# Side-chain substitutions in a minibinder against a peptidase S24/S26 domain protein

The target was a Peptidase S24/S26A/S26B/S26C domain-containing protein from Pseudomonadota.

Target sequence: MLNDAALVLPELGSAQAGFPSPAADLQEKAIDLGQVLVTHPQATFLIRARGHSMIDAGIHDNAILVVDRALKPQHMDIVVAVVDGEFTIKHLWKRGGRPKLKAANPTFPDITPKDGQTLEIWGVVTAGINQYRK

Starting binder sequence: SLFENFPLTEDNIKFYVKPVKKLAKKKGSGEKLIKNIFYFFILSEEQKERLKKRFREAGLIPQ

Computed backbone of the complex, before any changes:
């Protein structure tokens, strides 16, 4: 349930030079991570990133990705796509006709669908969470 | 974790099943994509079993 109390975390304001901030002001900035990360709960899915093809977009191996299927994919969105029965996570290059998939890592090739090959955009990645302690 | 029990609803189950059906129709089997789904998607054990049941009902994996 996205309304679980464990998803609501206080946000503490910054201290200003010379004066402490009142505690009541800090409580007004409480953050519900579920509301921040999830706009369309019925169309939202969580995926683990595998590998390093999107490192330059800030997605590390084993990152948790928030994927929203209610969004229409746009040019350069990070998307989850299905190519030949495999999920992949790439930028969508949607310019001048045929879409293709671009890695955010110069050591990885782009995926340009060949004739007879289909590219299916499954959903749009809206957030990534890199976990540094497991 | 924060996301382990993300809802699996009747409305969103189709987003797993539909691409598998499409692949099975085109290639004769959707099992590769089913393995892919369980490898990448964060699902509880109950959610995995519920999804497997729907794949069986759709004829996408053996009973």
């Amino acid at each position: 349930m996205l309304n679980d109390a464990a998803l609501v975390l206080p946000e503490l304001g910054s201290a200003q030079a010379g004066f402490p901030s009142p505690a009541a002001d800090l409580q007004e900035k409480a953050i519900d991570l579920g509301q921040v990360l999830v706009t369309h709960p019925q169309a939202t899915f969580l995926i683990r990133a595998r590998g390093h093809s999107m490192i330059d977009a800030g997605i590390h191996d084993n990152a948790i990705l928030v994927v929203d299927r209610a969004l229409k994919p746009q040019h350069m969105d990070i998307v989850v796509a299905v190519v030949d029965g495999e999920f992949t996570i790439k930028h969508l290059w949607k310019r001048g006709g045929r879409p293709k998939l671009k890695a955010a890592n110069p050591t990885f090739p782009d995926i340009t669908p060949k004739d007879g090959q289909t590219l299916e955009i499954w959903g749009v990645v809206t957030a990534g969470i890199n976990q540094y302690r497991k | 974790s924060l996301f382990e029990n993300f809802p699996l609803t009747e409305d969103n189950i189709k987003f797993y099943v539909k691409p598998v059906k499409k692949l099975a129709k085109k290639k004769g089997s959707g099992e590769k994509l089913i393995k892919n789904i369980f490898y990448f998607f964060i699902l509880s054990e109950e959610q995995k079993e519920r999804l497997k049941k729907r794949f069986r009902e759709a004829g996408l994996i053996p009973q």

All structures and binding effects described here were predicted by computation, and none was measured experimentally.

## 1. Candidate I42D

Binder I42, in the loop after helix 2, packed against target L46, I47, R48 and I64 and shared a backbone hydrogen bond with L46. The predicted effect of I42D on binding, judged against the starting design, was a reduction. The model could not place the candidate reliably, but a charged aspartate probably suited this largely hydrophobic patch poorly. The starting design remained the running best.

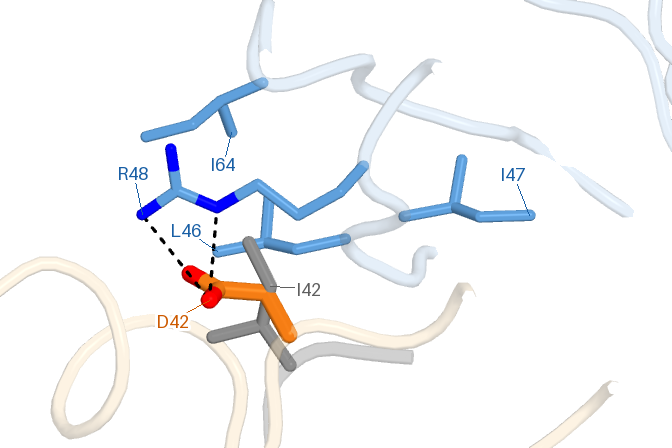
I42D beside target L46, I47, R48 and I64, with the old side chain gray, the new one orange and target residues blue. In every panel, a dashed line is a polar contact in that particular model; the text counts only contacts that most of the models share.

## 2. Candidate N12Y+F41L

Binder N12, in helix 1, touched target F45, while loop residue F41 lay against target F45, I47, F87 and W122. The N12Y+F41L variant's predicted engagement with the target faded, and it was dropped. No dependable pose emerged. Leucine may have filled the aromatic site less fully, or tyrosine may have crowded its neighbours.

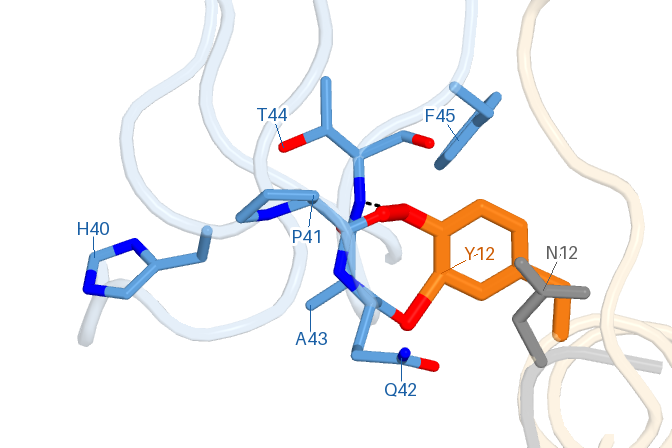
N12Y beside the target segment from H40 to F45.

## 3. Candidate L33R+F41I

Binder L33, in helix 2, contacted target V82, G85 and F87, adjoining the aromatic site of binder F41. With L33R+F41I, the modelled hold on the target loosened greatly, and the pair was discarded. Its contacts were uncertain. A charge on a nonpolar surface and the loss of a ring could each have contributed.

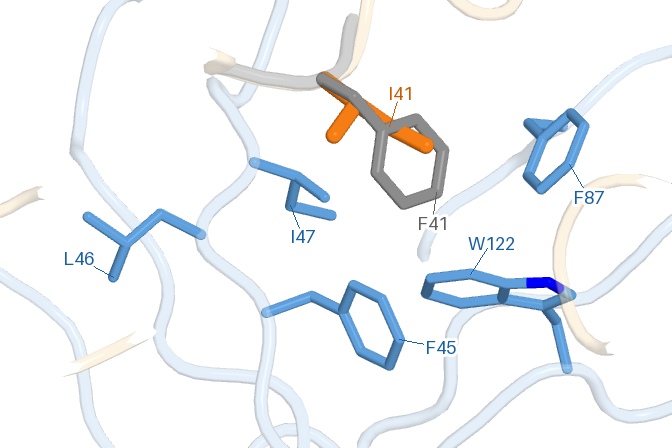
F41I among target F45, L46, I47, F87 and W122.

## 4. Candidate D11E+F15P+I42F

In binder helix 1, D11 had no persistent contact, whereas F15 touched target F45 and R69 and hydrogen-bonded through its backbone to W122. Binder I42 occupied the patch around target L46. For D11E+F15P+I42F, binding was expected to be far weaker than the running best's, so nothing was retained. The pose was unresolved, but proline may have distorted the helix, and phenylalanine may have been too bulky at position 42.

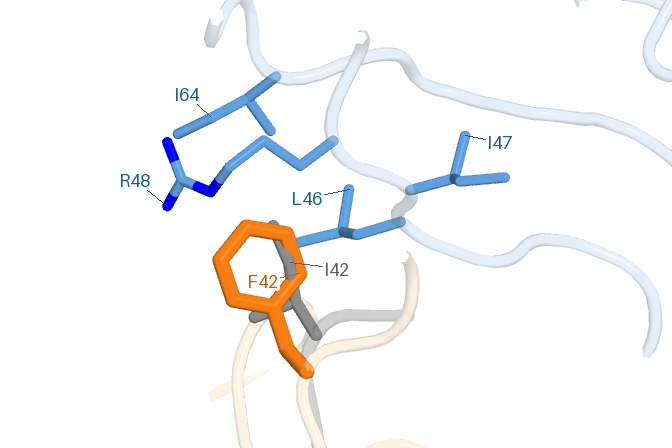
I42F beside target L46, I47, R48 and I64.

## 5. Candidate F6K+F15E

F6, in the binder's N-terminal loop, rested on target L2, V38, T44 and L46, and binder F15 met target F45, R69 and W122. F6K+F15E was predicted to disfavor complex formation and was set aside. No reliable arrangement was found. Replacing rings with charged groups plausibly cost nonpolar packing, although the mutations need not have contributed equally.

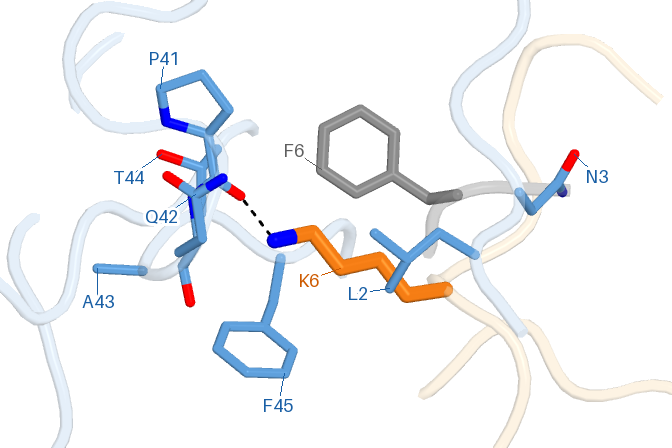
F6K near target L2, N3 and P41 to F45.

## 6. Candidate L2Y+Y39W+F40V

Binder loop residue L2 touched target L7. At the end of helix 2, Y39 packed against and hydrogen-bonded to target R50, while F40 touched target R50 and F87 and paired with the R48 backbone. The computed effect of L2Y+Y39W+F40V on binding was an improvement, making this candidate the running best.

Y2 and W39 kept their predecessors' contacts. V40 preserved the backbone pairing but now packed against target I47, and binder K32 gained a hydrogen bond to the target D84 backbone. Valine's compact, branched shape may have suited the neighbouring target strand, but this candidate alone could not assign credit.

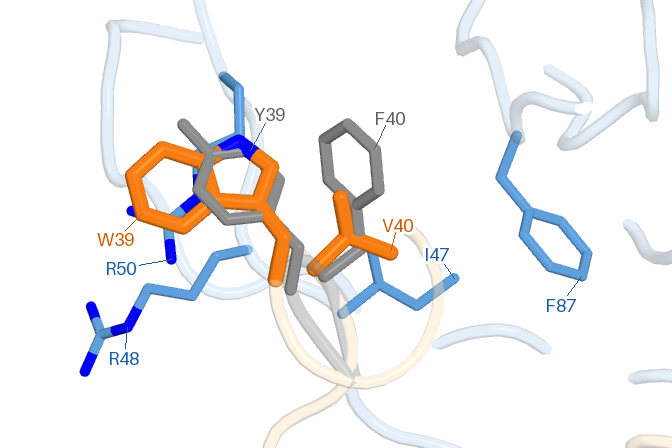
F40V and Y39W with target I47, R48, R50 and F87.

## 7. Candidate N36V

Binder N36, in helix 2, lay against target E86 and hydrogen-bonded to the backbone of target F87. The N36V variant's engagement was predicted to fade, so asparagine stayed. Although the new pose was uncertain, valine's side chain cannot form hydrogen bonds, which suggested that the polar link mattered.

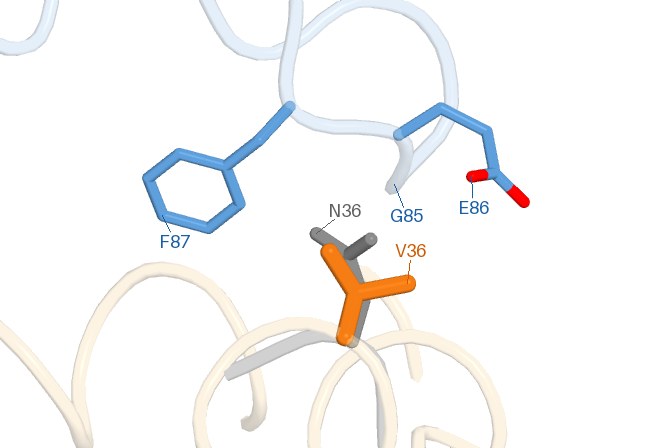
N36V beside target G85, E86 and F87.

## 8. Candidate K32N+N36L

On binder helix 2, K32 and N36 both touched target E86 and bonded to the target backbone at D84 and F87, respectively. With K32N+N36L, the binder's predicted hold loosened sharply, and neither mutation was kept. The complex could not be modelled with confidence. Leucine lacks the amide of N36, and asparagine may have been too short to replace lysine.

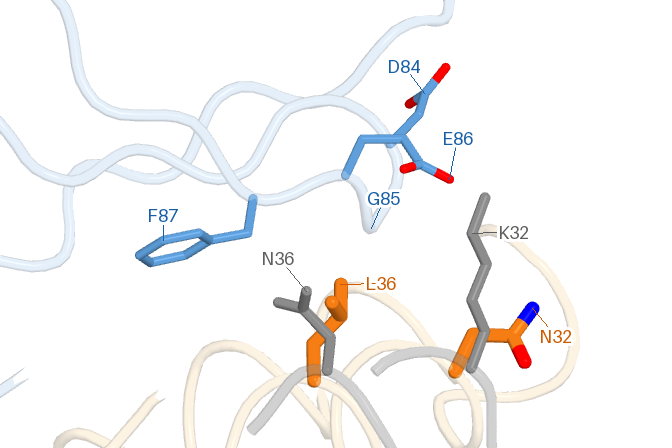
N36L and K32N alongside target D84, G85, E86 and F87.

## 9. Candidate F6I+L33S

Binder F6 contacted target V38, T44 and L46, while binder L33 covered target V82, G85, E86 and F87. For F6I+L33S, expected binding was much weaker than that of the running best, which stood. No trustworthy pose was obtained. Small, polar serine probably left the surface around target F87 poorly covered, though isoleucine at position 6 may have added to the loss.

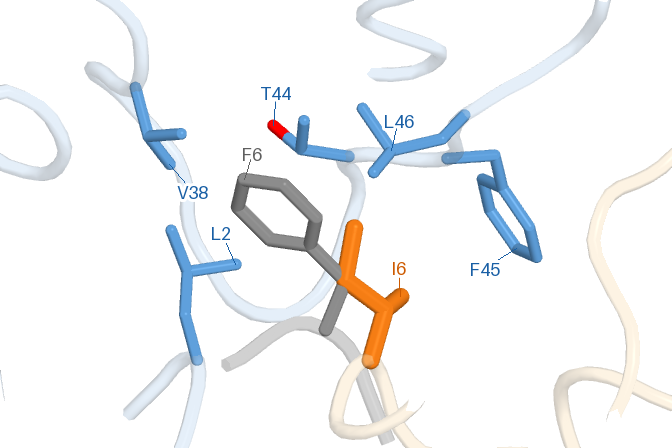
F6I near target L2, V38, T44, F45 and L46.

## 10. Candidate K32T+F41Y+I42D

Binder K32 reached target D84 and E86, F41 filled the target's aromatic site, and I42 lay along target L46 to R48. In the predictions, K32T+F41Y+I42D strongly disfavored complex formation, and it was rejected. Its contacts could not be established. I42D had already been unfavorable alone, and shortening residue 32 or burying a hydroxyl at 41 may have compounded the cost.

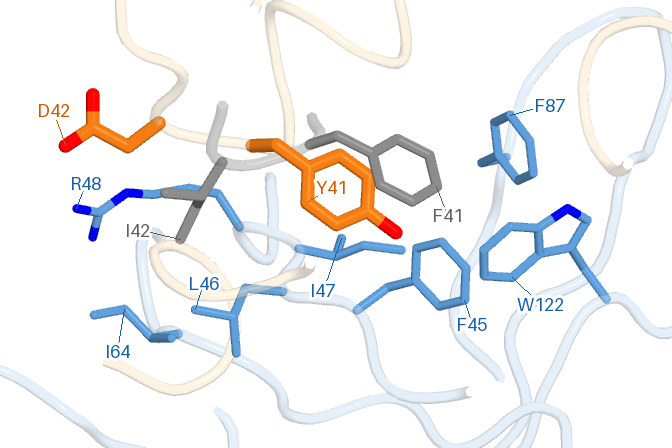
F41Y and I42D laid onto the earlier design's pose, with target F45 to R48, I64, F87 and W122.

## 11. Candidate Y2L+W39Y

These mutations restored the starting residues at binder Y2, which touched target L7, and W39, which engaged target R50. The predicted effect of Y2L+W39Y on binding, judged against the running best, was a large improvement, and the candidate was carried forward.

Binder L2 now reached target L46 as well as L7, Y39 kept the contacts with target R50, and binder N12 gained a hydrogen bond to the target Q42 backbone. The smaller residue may have fitted more easily at either position. Since only F40V still differed from the start, it accounted for the net gain so far.

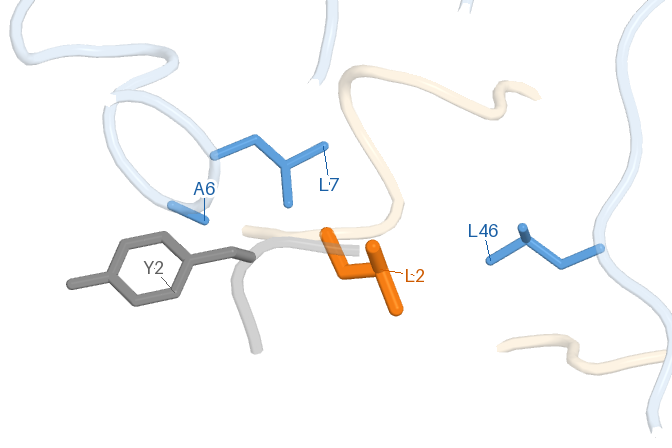
Y2L beside target A6, L7 and L46.

## 12. Candidate F6R

Binder F6 sat against target V38, T44 and L46. The F6R variant's modelled engagement remained about steady, and phenylalanine was retained.

R6 instead touched target M1 and Q42, hydrogen-bonding to the latter. Binder F3 gained packing against target I64 and I129, and binder N5 bonded to the target L46 backbone. Meanwhile, binder L2 lost target L46, and binder N12 lost target Q42 and F45. These changes apparently balanced, hinting that F15E had been the costlier mutation in candidate 5.

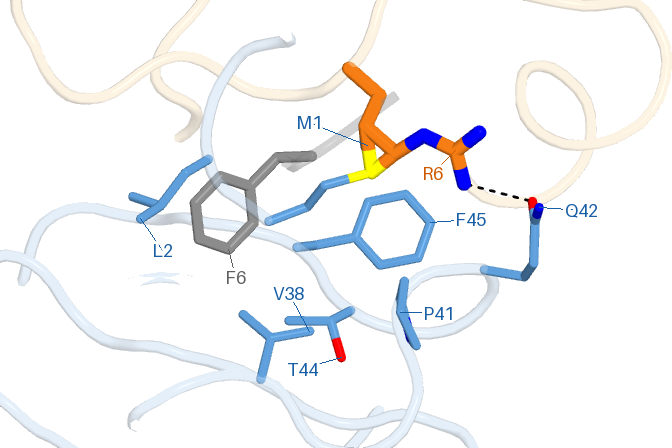
F6R with target residues including M1, V38, Q42 and T44.

## 13. Candidate N5H

Binder N5, in the N-terminal loop, only grazed target L7, G34 and V38. With N5H, the computed hold on the target was essentially unchanged, and the mutation was not adopted. H5 settled against target L7, a contact perhaps too peripheral to matter.

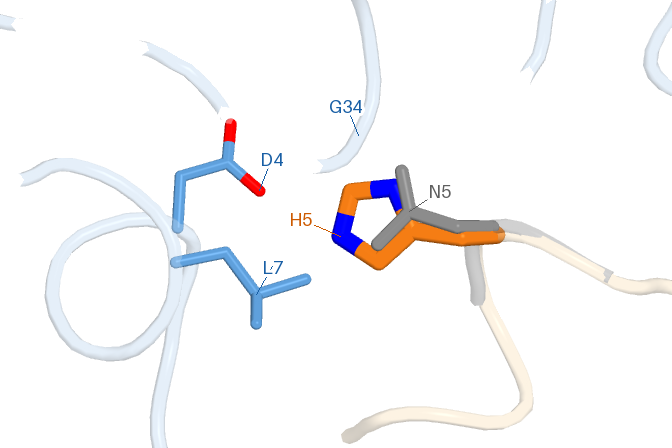
N5H near target D4, L7 and G34.

## 14. Candidate F15E+K32A

Binder F15 packed against target F45, R69 and W122, while binder K32 touched target G85 and E86 and bonded to the D84 backbone. For F15E+K32A, binding was expected to fall far below the running best's, and the pair was dropped. The candidate had no well-defined pose. Glutamate was probably a poor partner for the target's rings, and alanine could not supply lysine's hydrogen bond.

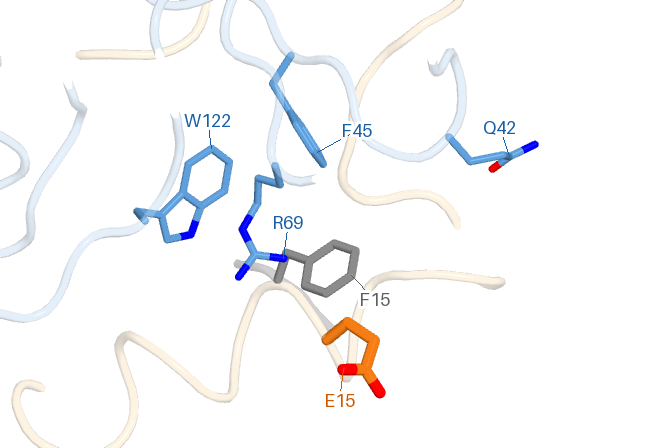
F15E laid onto the earlier design's pose, with target Q42, F45, R69 and W122.

## 15. Candidate N12L+N36M

Binder N12 and N36 hydrogen-bonded to the target backbone at Q42 and F87 and touched target F45 and E86, respectively. N12L+N36M was predicted to disfavor complex formation heavily, so both asparagines stayed.

The pose shifted, with L12 against target F45 and R69 and M36 against target F87. Binder F3 gained packing, but binder L2 and Y16 lost target L46 and F45, respectively, and binder F15 lost its bond to target W122. The new nonpolar contacts seemingly could not replace hydrogen bonds that helped position the helices.

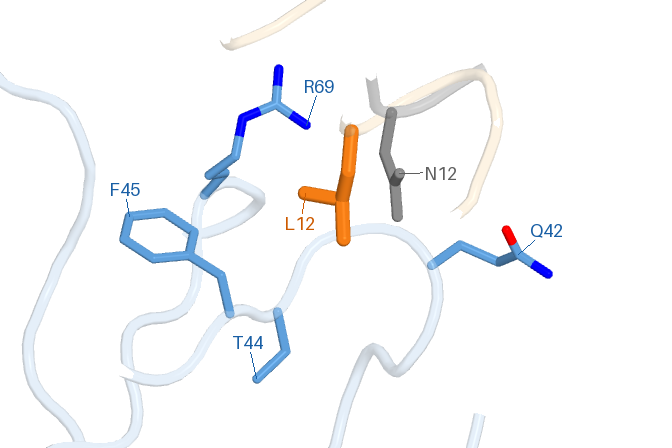
N12L beside target Q42, T44, F45 and R69.

## 16. Candidate P19M

Binder P19, within helix 1, made only glancing contact with target V82, E120 and W122. The predicted effect of P19M on binding was an improvement, and it became the running best.

M19 packed against target E120 and W122. As the pose shifted, binder F3 gained target L46, I64 and I129, binder L2 left target L7 and L46, and binder N12 lost its bond to target Q42. Methionine probably reached a surface that proline could not, and removing proline may also have steadied the helix.

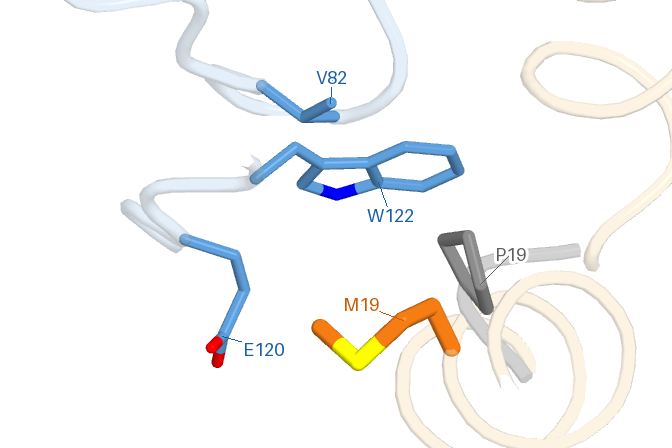
P19M beside target V82, E120 and W122.

## The final design and the target's preferences

The best design overall carried P19M+F40V. It had a confidently modelled interface and was predicted to bind far better than the start.

Final binder sequence: SLFENFPLTEDNIKFYVKMVKKLAKKKGSGEKLIKNIFYVFILSEEQKERLKKRFREAGLIPQ

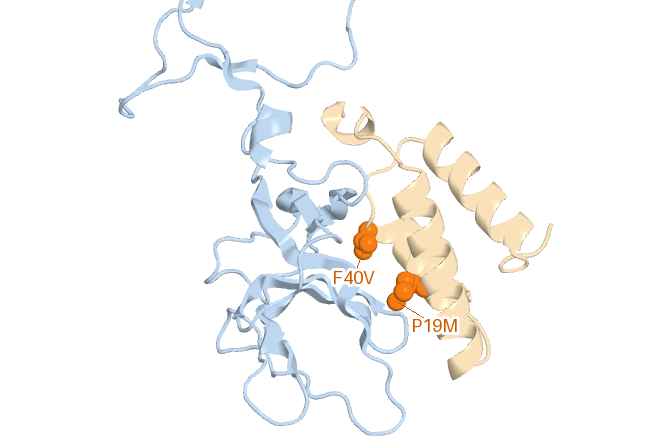
The final complex, with the target pale blue, the binder pale orange and the side chains changed by P19M+F40V as orange spheres.

The predictions favored hydrophobic coverage of the target's strands, especially F45, L46, I47, F87 and W122. Binder F15, Y16, L33, I37, F41 and I42 supplied much of it, aided by a compact valine at 40 and a long, flexible methionine at 19. Binder residues 40 and 42 also paired with the target backbone. Around this core, the models favored hydrogen-bonding asparagine at binder position 36 and, on evidence from combined mutations only, asparagine at 12 and lysine at 32. Positions 5 and 6 tolerated histidine and arginine, respectively, without benefit.

The predictions argued most directly against aspartate at binder position 42 and valine at 36. Other nonpolar residues at 36, proline or glutamate at 15, polar or charged residues at 33, replacements of F41, and added bulk at 2 and 39 were disfavored in combinations, so their individual costs remained uncertain.